# Fitting a minibinder to the helical face of Csm2

The binder covers a largely helical face of the CRISPR system Cms protein Csm2. This surface runs from an acidic loop, along a stretch of alanine, leucine and proline, to a phenylalanine flanked by lysines.

Target sequence: MPQRQHDDPLAWFPEDLENPEFERLMPENGDIDNFVKQHLRGKIKITQLRKFFDEIVSIERKLDKPDFNLDAELALLIPKVKFARARGLCPEEFVKLISKIQKGVNEDGGNKIEKFKNARKILEAVVAYCKYYGGG

Starting binder: HSSSRREAADRIIRYLERLHERRQSSGEASSEELRLLQFLISFFYEVIESDDPESFAALEEVPEAIMSLLSEDDREEFKELLAELQ

Folding the sequences together gives this model.
């Protein structure tokens, strides 16, 4: 299949994180499973994925602190994932995933906490599918 | 030339350490701001210690949300230091 310049491997990513279509995203052969099979399997180790997921969980535990800056915390993931990419530890599609999470949560409007929690659920499903395939 | 970028990165680390110390001593910085500055310091050290020249480009990736934590004068100085990594 020819690779087109405008093809977006993250086209399935919700445009509105407050109202994701989990019924399409989460099931076997759904959007996340297909994304993992096509773009992440064999290209990123579980330990690398766990690092980013653990950071998201750490952010989630701090959401109710009065001086917490969610926008800045998510923005810090960007240099980290680009560093991992530069070292060949993840594919570009994973960089795009982290970028979509950061931008989608930081978009003006809506409930940022709910958007963040839904993004965490999406990343959790990505990790789960990668772990399912990670024996090989 | 990677030695020159290492020296530029060391200057940035020293700047960030002085900034963190000044903000902590002033008592006006939030614990979150201090944590974010410490993250930057730790990240710069991690990249330098990787000893991977291709990874130094990651040091130039400082998101605008982080730059907004800095005063206008500090943003200008930080940008000048980042330019030395090239």
């Amino acid at each position: 299949m020819p690779q087109r310049q405008h093809d977006d491997p993250l086209a399935w990513f919700p445009e509105d994180l407050e109202n994701p279509e989990f019924e399409r995203l989460m099931p076997e052969n759904g959007d996340i499973d297909n994304f993992v099979k096509q773009h992440l399997r064999g290209k990123i180790k579980i330990t690398q994925l766990r690092k980013f997921f653990d950071e998201i969980v750490s952010i989630e535990r701090k959401l109710d602190k009065p001086d917490f800056n969610l926008d800045a915390e998510l923005a810090l993931l960007i240099p980290k994932v680009k560093f991992a990419r530069a070292r060949g530890l993840c594919p570009e599609e994973f960089v795009k995933l982290i970028s979509k999470i950061q931008k989608g949560v930081n978009e003006d409007g809506g409930n940022k906490i709910e958007k963040f929690k839904n993004a965490r659920k999406i990343l959790e499903a990505v990790v789960a599918y990668c772990k399912y395939y990670g024996g090989g | 030339h990677s030695s020159s970028r290492r020296e530029a990165a060391d200057r940035i680390i020293r700047y960030l350490e002085r900034l963190h110390e000044r903000r902590q001593s002033s008592g006006e910085a939030s614990s979150e701001e201090l944590r974010l500055l410490q993250f930057l310091i730790s990240f710069f050290y991690e990249v330098i210690e990787s000893d991977d020249p291709e990874s130094f480009a990651a040091l130039e990736e400082v998101p605008e949300a982080i730059m907004s934590l800095l005063s206008e004068d500090d943003r200008e100085e930080f940008k000048e230091l980042l330019a030395e990594l090239q």

Every structure and outcome here is computed, and none has been confirmed by experiment. Each round alters the binder, starting from the best design so far.

## Round 1: L to M at position 36, F to V at position 43

In binder helix 2, L36 rests on target A72, and F43 on target P79, K80 and F83. True or false: these changes strengthen binding.

Prediction: False; computed binding weakens. The variant has no dependable placement on the target. Valine may be too short to replace the ring, but either change could be responsible.

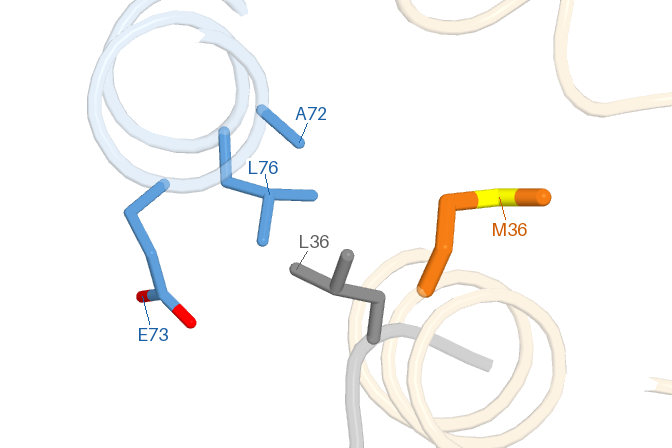
L to M at position 36 near target A72, E73 and L76, with the old side chain gray, the new one orange and target residues blue. The close-ups each come from a single predicted structure, whose polar contacts are dashed; some don't hold up in repeat predictions, and the text doesn't count them.

## Round 2: L to F at position 36, A to S at 58, L to F at 69

Binder L36 meets target A72, A58 in helix 3 meets target F83, and L69 in helix 4 grazes target N69. Do these changes compromise binding?

Prediction: Yes, modelled binding suffers, and the docking is uncertain. The added rings may crowd the interface, or serine may suit an aromatic neighbour poorly.

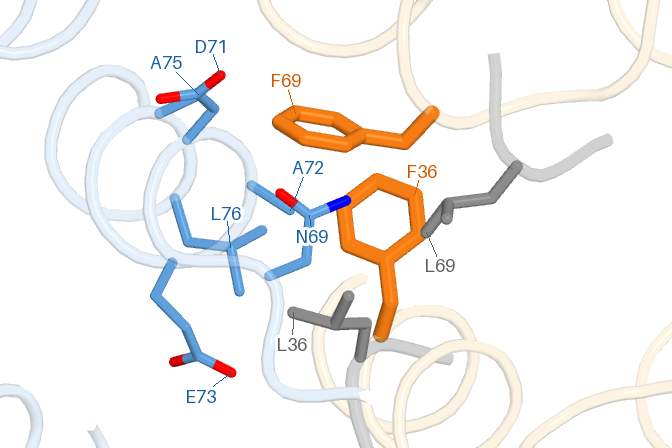
L to F at positions 36 and 69 near target N69, A72 and L76.

## Round 3: S to K at position 31, R to K at 35, P to F at 63

Binder S31 brushes target D67, and R35 forms a salt bridge with target E73 near the like-charged K62. The binder's loop residue P63 lies against target A75 and P79. Do these changes strengthen or weaken the complex?

Prediction: They weaken the modelled complex, leaving no reliable arrangement. Losing proline may loosen the loop, though the lysines could also contribute.

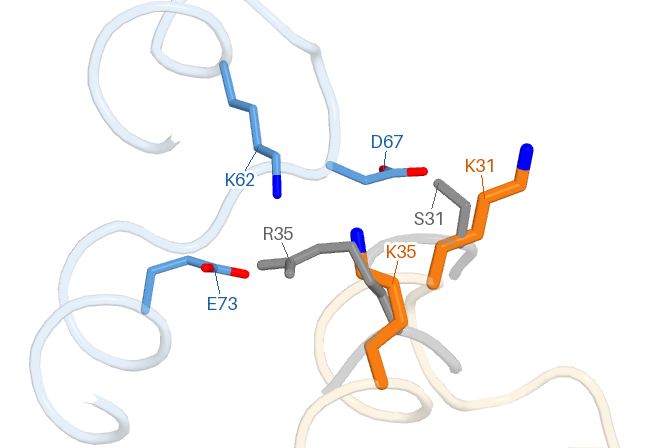
R to K at position 35 and S to K at 31 near target K62, D67 and E73.

## Round 4: F to V at position 43, A to V at position 58

Binder F43 and A58 both touch target F83, with F43 also reaching P79 and K80. How does this variant fare against the best design so far?

Prediction: It fares worse, and its position is unresolved. Valine at 43 is shared with round 1, raising suspicion without isolating it.

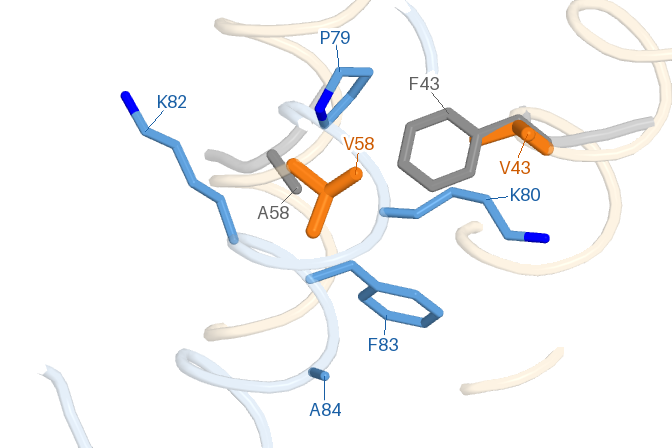
F to V at position 43 and A to V at 58, laid onto the earlier pose near target P79, K80 and F83.

## Round 5: L to F at position 36, P to V at 63, A to K at 65

Binder L36 and A65 (helix 4) share target A72, while P63 covers target A75 and P79. True or false: this combination tightens binding.

Prediction: False; expected binding is weaker, with no clear docking. Larger side chains may not fit around A72, and the loop again loses its proline.

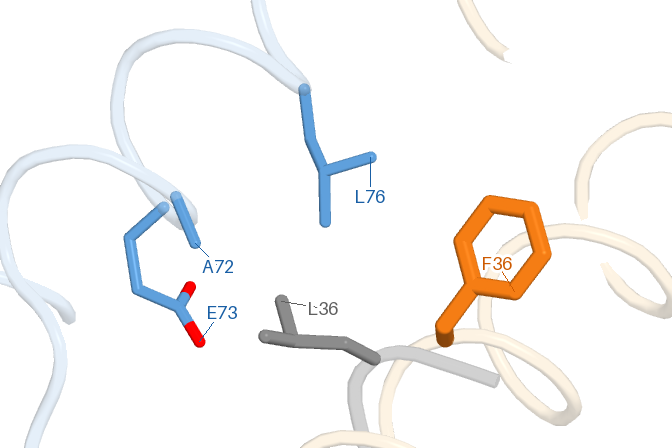
L to F at position 36 near target A72, E73 and L76.

## Round 6: E to S at position 46

Binder E46, in helix 2, lies against target F83. Does this change compromise binding?

Prediction: Yes, predicted binding falls, and the binder's placement is doubtful. Glutamate's carbon stem probably covers the ring in a way that short serine cannot. Serine also favors helices less.

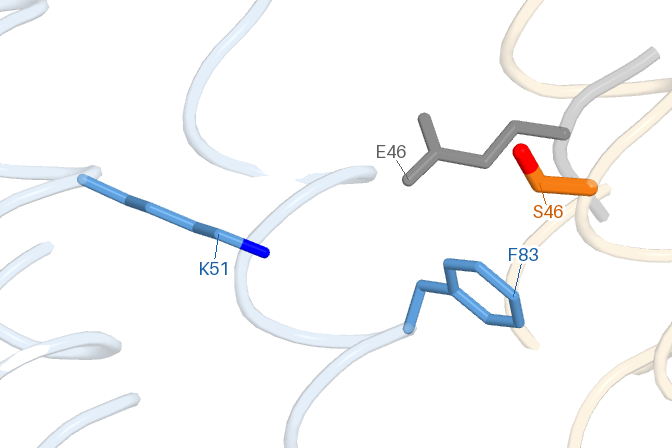
E to S at position 46 near target K51 and F83.

## Round 7: R to E at position 35

Binder R35, in helix 2, pairs with target E73 but sits near target K62. Does reversing its charge strengthen or weaken the complex?

Prediction: It weakens the computed complex, and no trustworthy pose emerges. Repulsion from E73 plausibly outweighs any attraction to K62.

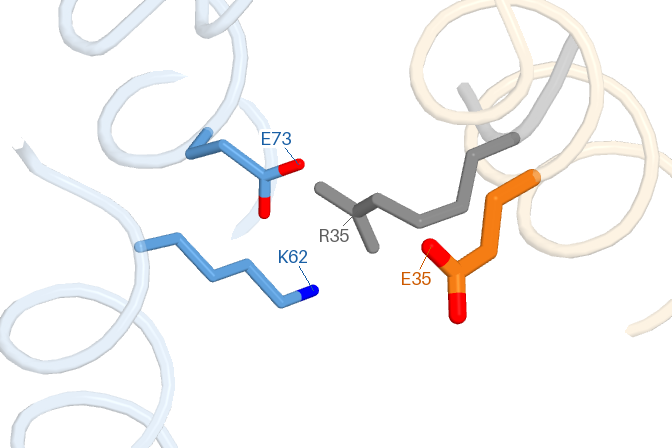
R to E at position 35 near target K62 and E73.

## Round 8: L to M at position 36, S to K at position 55

Binder L36 contacts target A72, and S55 in helix 3 contacts target F83. How does this variant compare?

Prediction: It does worse, with an unsettled binding geometry. Lysine may be too long beside F83, or methionine too flexible over A72.

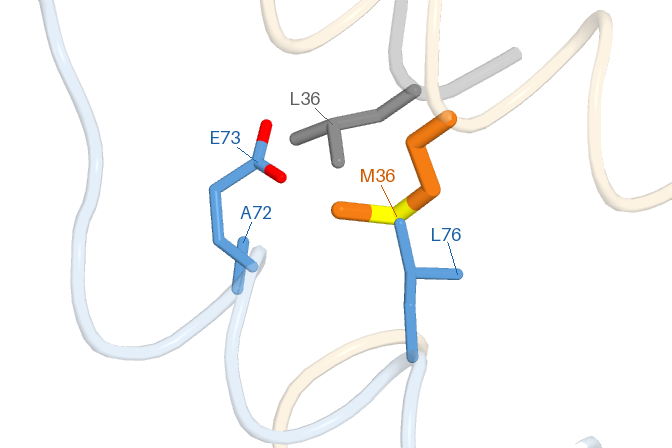
L to M at position 36 near target A72, E73 and L76.

## Round 9: S to H at position 31, F to V at 39, A to W at 58

Binder S31 skims target D67, F39 in helix 2 leans on target L76 and K80, and A58 meets target F83. True or false: these changes improve binding.

Prediction: False; modelled binding declines, and the variant cannot be placed with confidence. Tryptophan may overfill the space beside F83, but its effect is inseparable from the others.

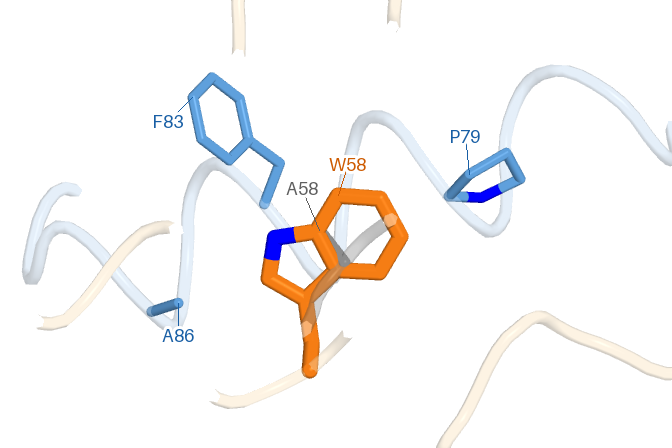
A to W at position 58 near target P79, F83 and A86.

## Round 10: A to T at position 8, A to V at 58, E to R at 76

Binder A58 touches target F83, while A8 in helix 1 and E76 in helix 5 make no lasting target contact. Do these changes compromise binding?

Prediction: No, computed binding improves, and all three changes carry forward. V58 reaches target P79 and K82 as well as F83, while binder E61 loses touch with P79. T8 and R76 stay off the interface. A modestly larger nonpolar side chain plausibly fills this space better, although the distant changes may contribute.

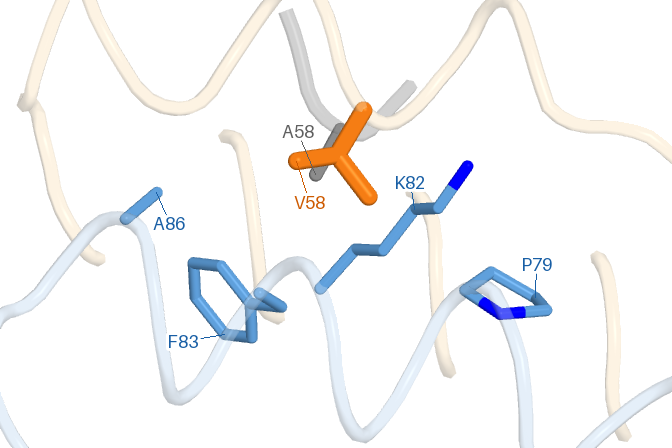
A to V at position 58 near target P79, K82 and F83.

## Round 11: F to V at position 43

Binder F43 spans target P79, K80 and F83. Does this change alone strengthen or weaken the complex?

Prediction: It greatly weakens the modelled complex, leaving no credible docking. Valine probably cannot match the ring's broad contact, which could also account for rounds 1 and 4.

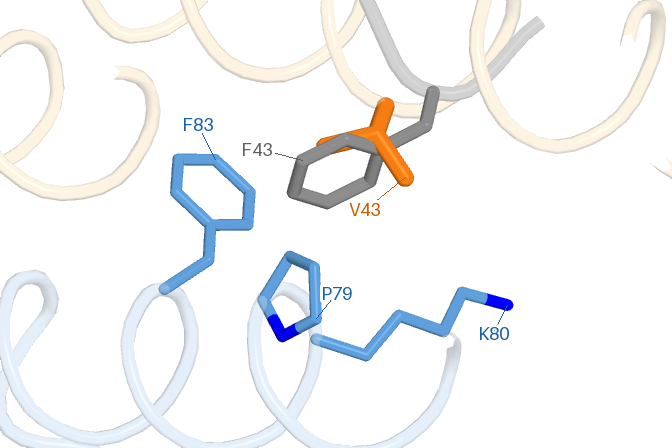
F to V at position 43 near target P79, K80 and F83.

## Round 12: S to R at position 50, I to R at position 66

Binder S50 in helix 2 adjoins target F83, and I66 in helix 4 rests on target L76. How does this variant fare?

Prediction: It fares far worse, and its orientation is uncertain. Either arginine could be forcing bulk and charge against a nonpolar surface.

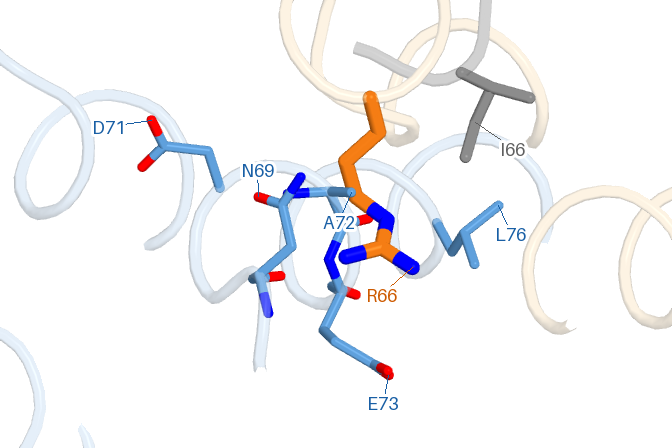
I to R at position 66, laid onto the earlier pose near target A72, E73 and L76.

## Round 13: P to M at position 63

Binder P63 sits against target A75 and P79. True or false: methionine here strengthens binding.

Prediction: False; expected binding drops sharply, with no dependable pose. Methionine is also nonpolar, so proline's compact shape or backbone rigidity probably matters. Rounds 3 and 5 fit that reading.

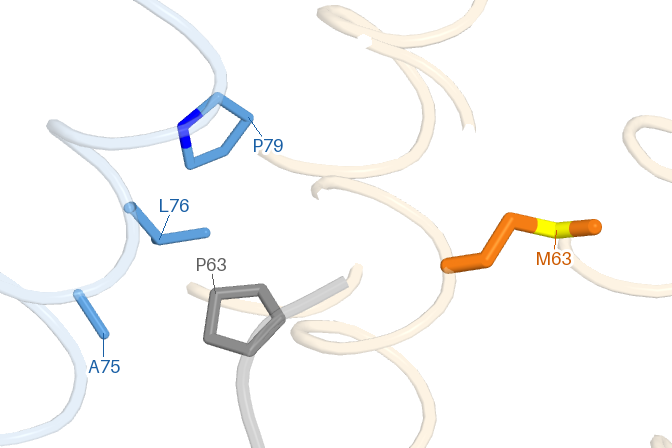
P to M at position 63, laid onto the earlier pose near target A75, L76 and P79.

## Round 14: E to A at position 46, E to D at position 61

Binder E46 covers target F83, while the loop residue E61 both leans on target K82 and forms a salt bridge with it. Do these changes compromise binding?

Prediction: Yes, predicted binding is weaker. A46 only grazes F83, and D61 keeps the salt bridge but loses the packing. Side-chain length seems to count alongside charge, echoing round 6.

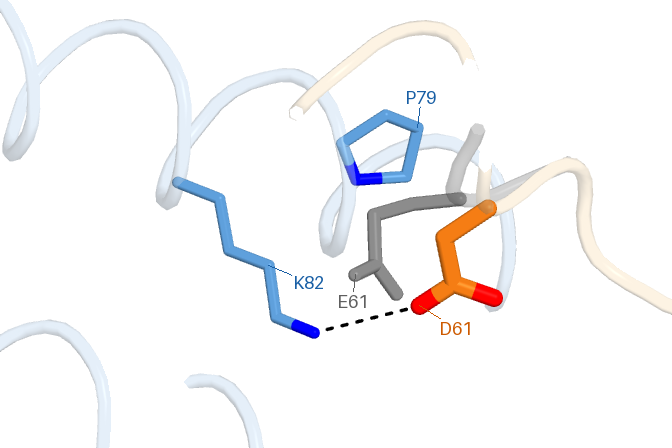
E to D at position 61 near target P79 and K82.

## Round 15: E to A at position 7, F to V at 43, V to L at 47

Binder E7 in helix 1 has no regular target contact. F43 meets target P79, K80 and F83, and nearby V47 also meets F83. Do these changes strengthen or weaken the complex?

Prediction: They weaken the computed complex severely, and the docking is unresolved. The larger leucine apparently cannot make up for the missing ring.

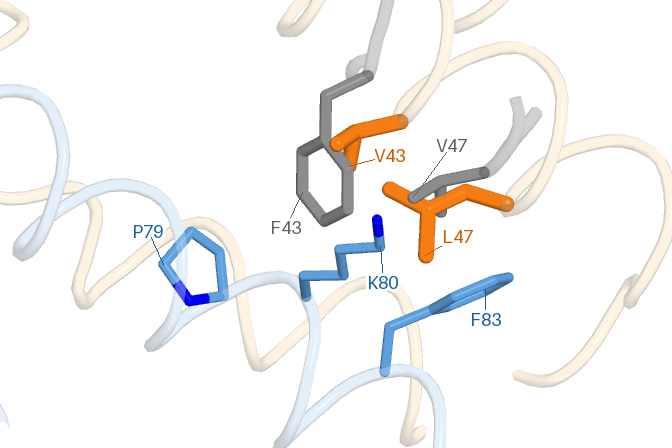
F to V at position 43 and V to L at 47 near target P79, K80 and F83.

## Round 16: E to A at position 60

Binder E60, in helix 3, makes no persistent contact with the target. How does this variant fare?

Prediction: It fares better and becomes the best design so far. A60 also stays clear of the target. Elsewhere, binder E46 gains a salt bridge with target K51, binder R35 settles against target K62, and binder E61 stops packing on target K82. The benefit seems indirect, and the contacts do not reveal how it arises.

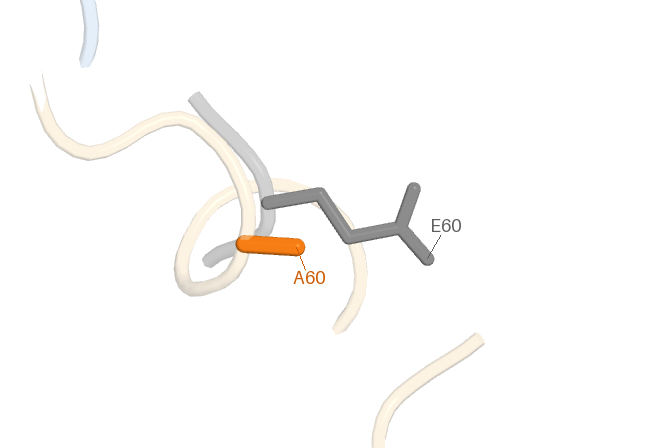
E to A at position 60, with no target residue close enough to be drawn.

## Round 17: Q to K at position 24, F to Q at position 39

Binder Q24 in helix 1 has no steady target partner, while F39 lies on target L76 and K80. True or false: these changes strengthen binding.

Prediction: True; modelled binding improves greatly, and both changes are kept. Q39 retains L76, leaves K80 and forms a hydrogen bond with target E73. Binder R35 loses its contact with target K62 and its salt bridge with E73. Glutamine plausibly suits this border between nonpolar and acidic surface, though K24, still off the interface, may share the credit.

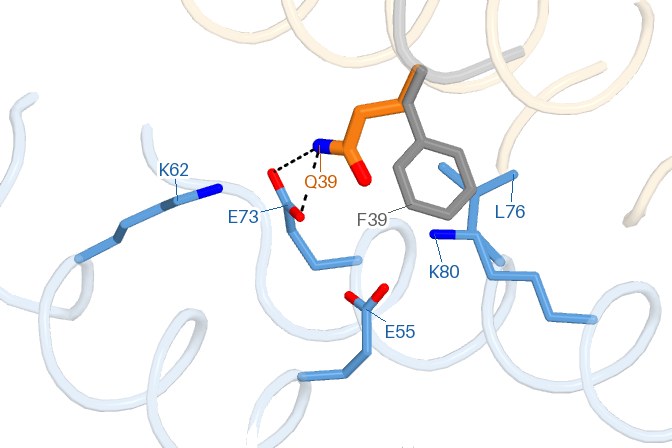
F to Q at position 39 near target E73, L76 and K80.

## Round 18: Q to F at position 39, S to K at 55, L to F at 69

Binder Q39 bonds to target E73 and touches L76, S55 meets target F83, and L69 brushes target N69. Do these changes compromise binding?

Prediction: Yes, expected binding is far weaker, with no reliable placement. Phenylalanine cannot make glutamine's hydrogen bond, but the other two changes also appeared in earlier losing variants.

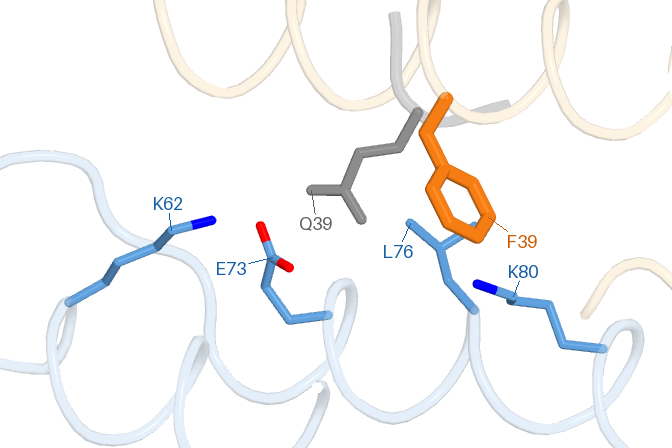
Q to F at position 39 near target E73, L76 and K80.

## Round 19: L to M at position 36, F to V at position 43

Binder L36 now touches target A72 and E73, and F43 still spans target P79, K80 and F83. Do these changes strengthen or weaken the complex?

Prediction: They weaken the modelled complex greatly, leaving its geometry in doubt. Losing F43 is enough to explain this, so methionine's own effect remains unknown.

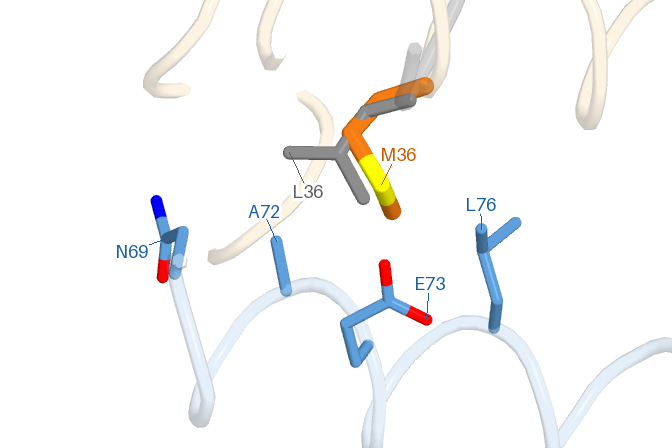
L to M at position 36 near target A72, E73 and L76.

## What this target asks of a binder

The best design overall comes from round 17 and carries T8, K24, Q39, V58, A60 and R76. It is predicted to bind far better than the start, with a confidently modelled interface.

Final binder: HSSSRRETADRIIRYLERLHERRKSSGEASSEELRLLQQLISFFYEVIESDDPESFAVLAEVPEAIMSLLSEDDRREFKELLAELQ

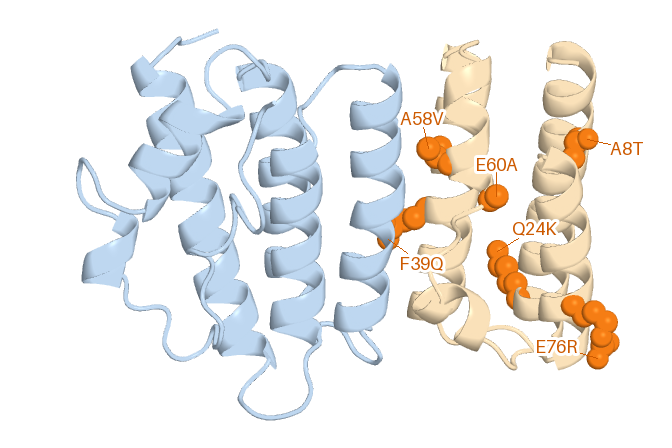
The final complex, with the target pale blue, the binder pale orange and side chains that differ from the start as orange spheres.

The predictions favor close coverage of the target's nonpolar strip. The clearest evidence supports phenylalanine at binder position 43, across target P79, K80 and F83, and proline at 63, over target A75, L76 and P79. Binder V47, S50, S55 and V58 surround F83 with modest side chains, while L36, A65 and I66 cover target A72 and L76. Those positions were never changed singly, so their preferences are less certain.

At the edges, the predictions favor glutamates at binder positions 46 and 61, paired with target K51 and K82, and glutamine at 39, bonded to target E73. Binder S30 and E32 hold the acidic loop, and alanine is preferred to glutamate at 60, outside the interface. The computed results argue against shrinking 43 or 46, replacing the proline, putting an acid at 35 and, more tentatively, crowding the strip with large or charged side chains.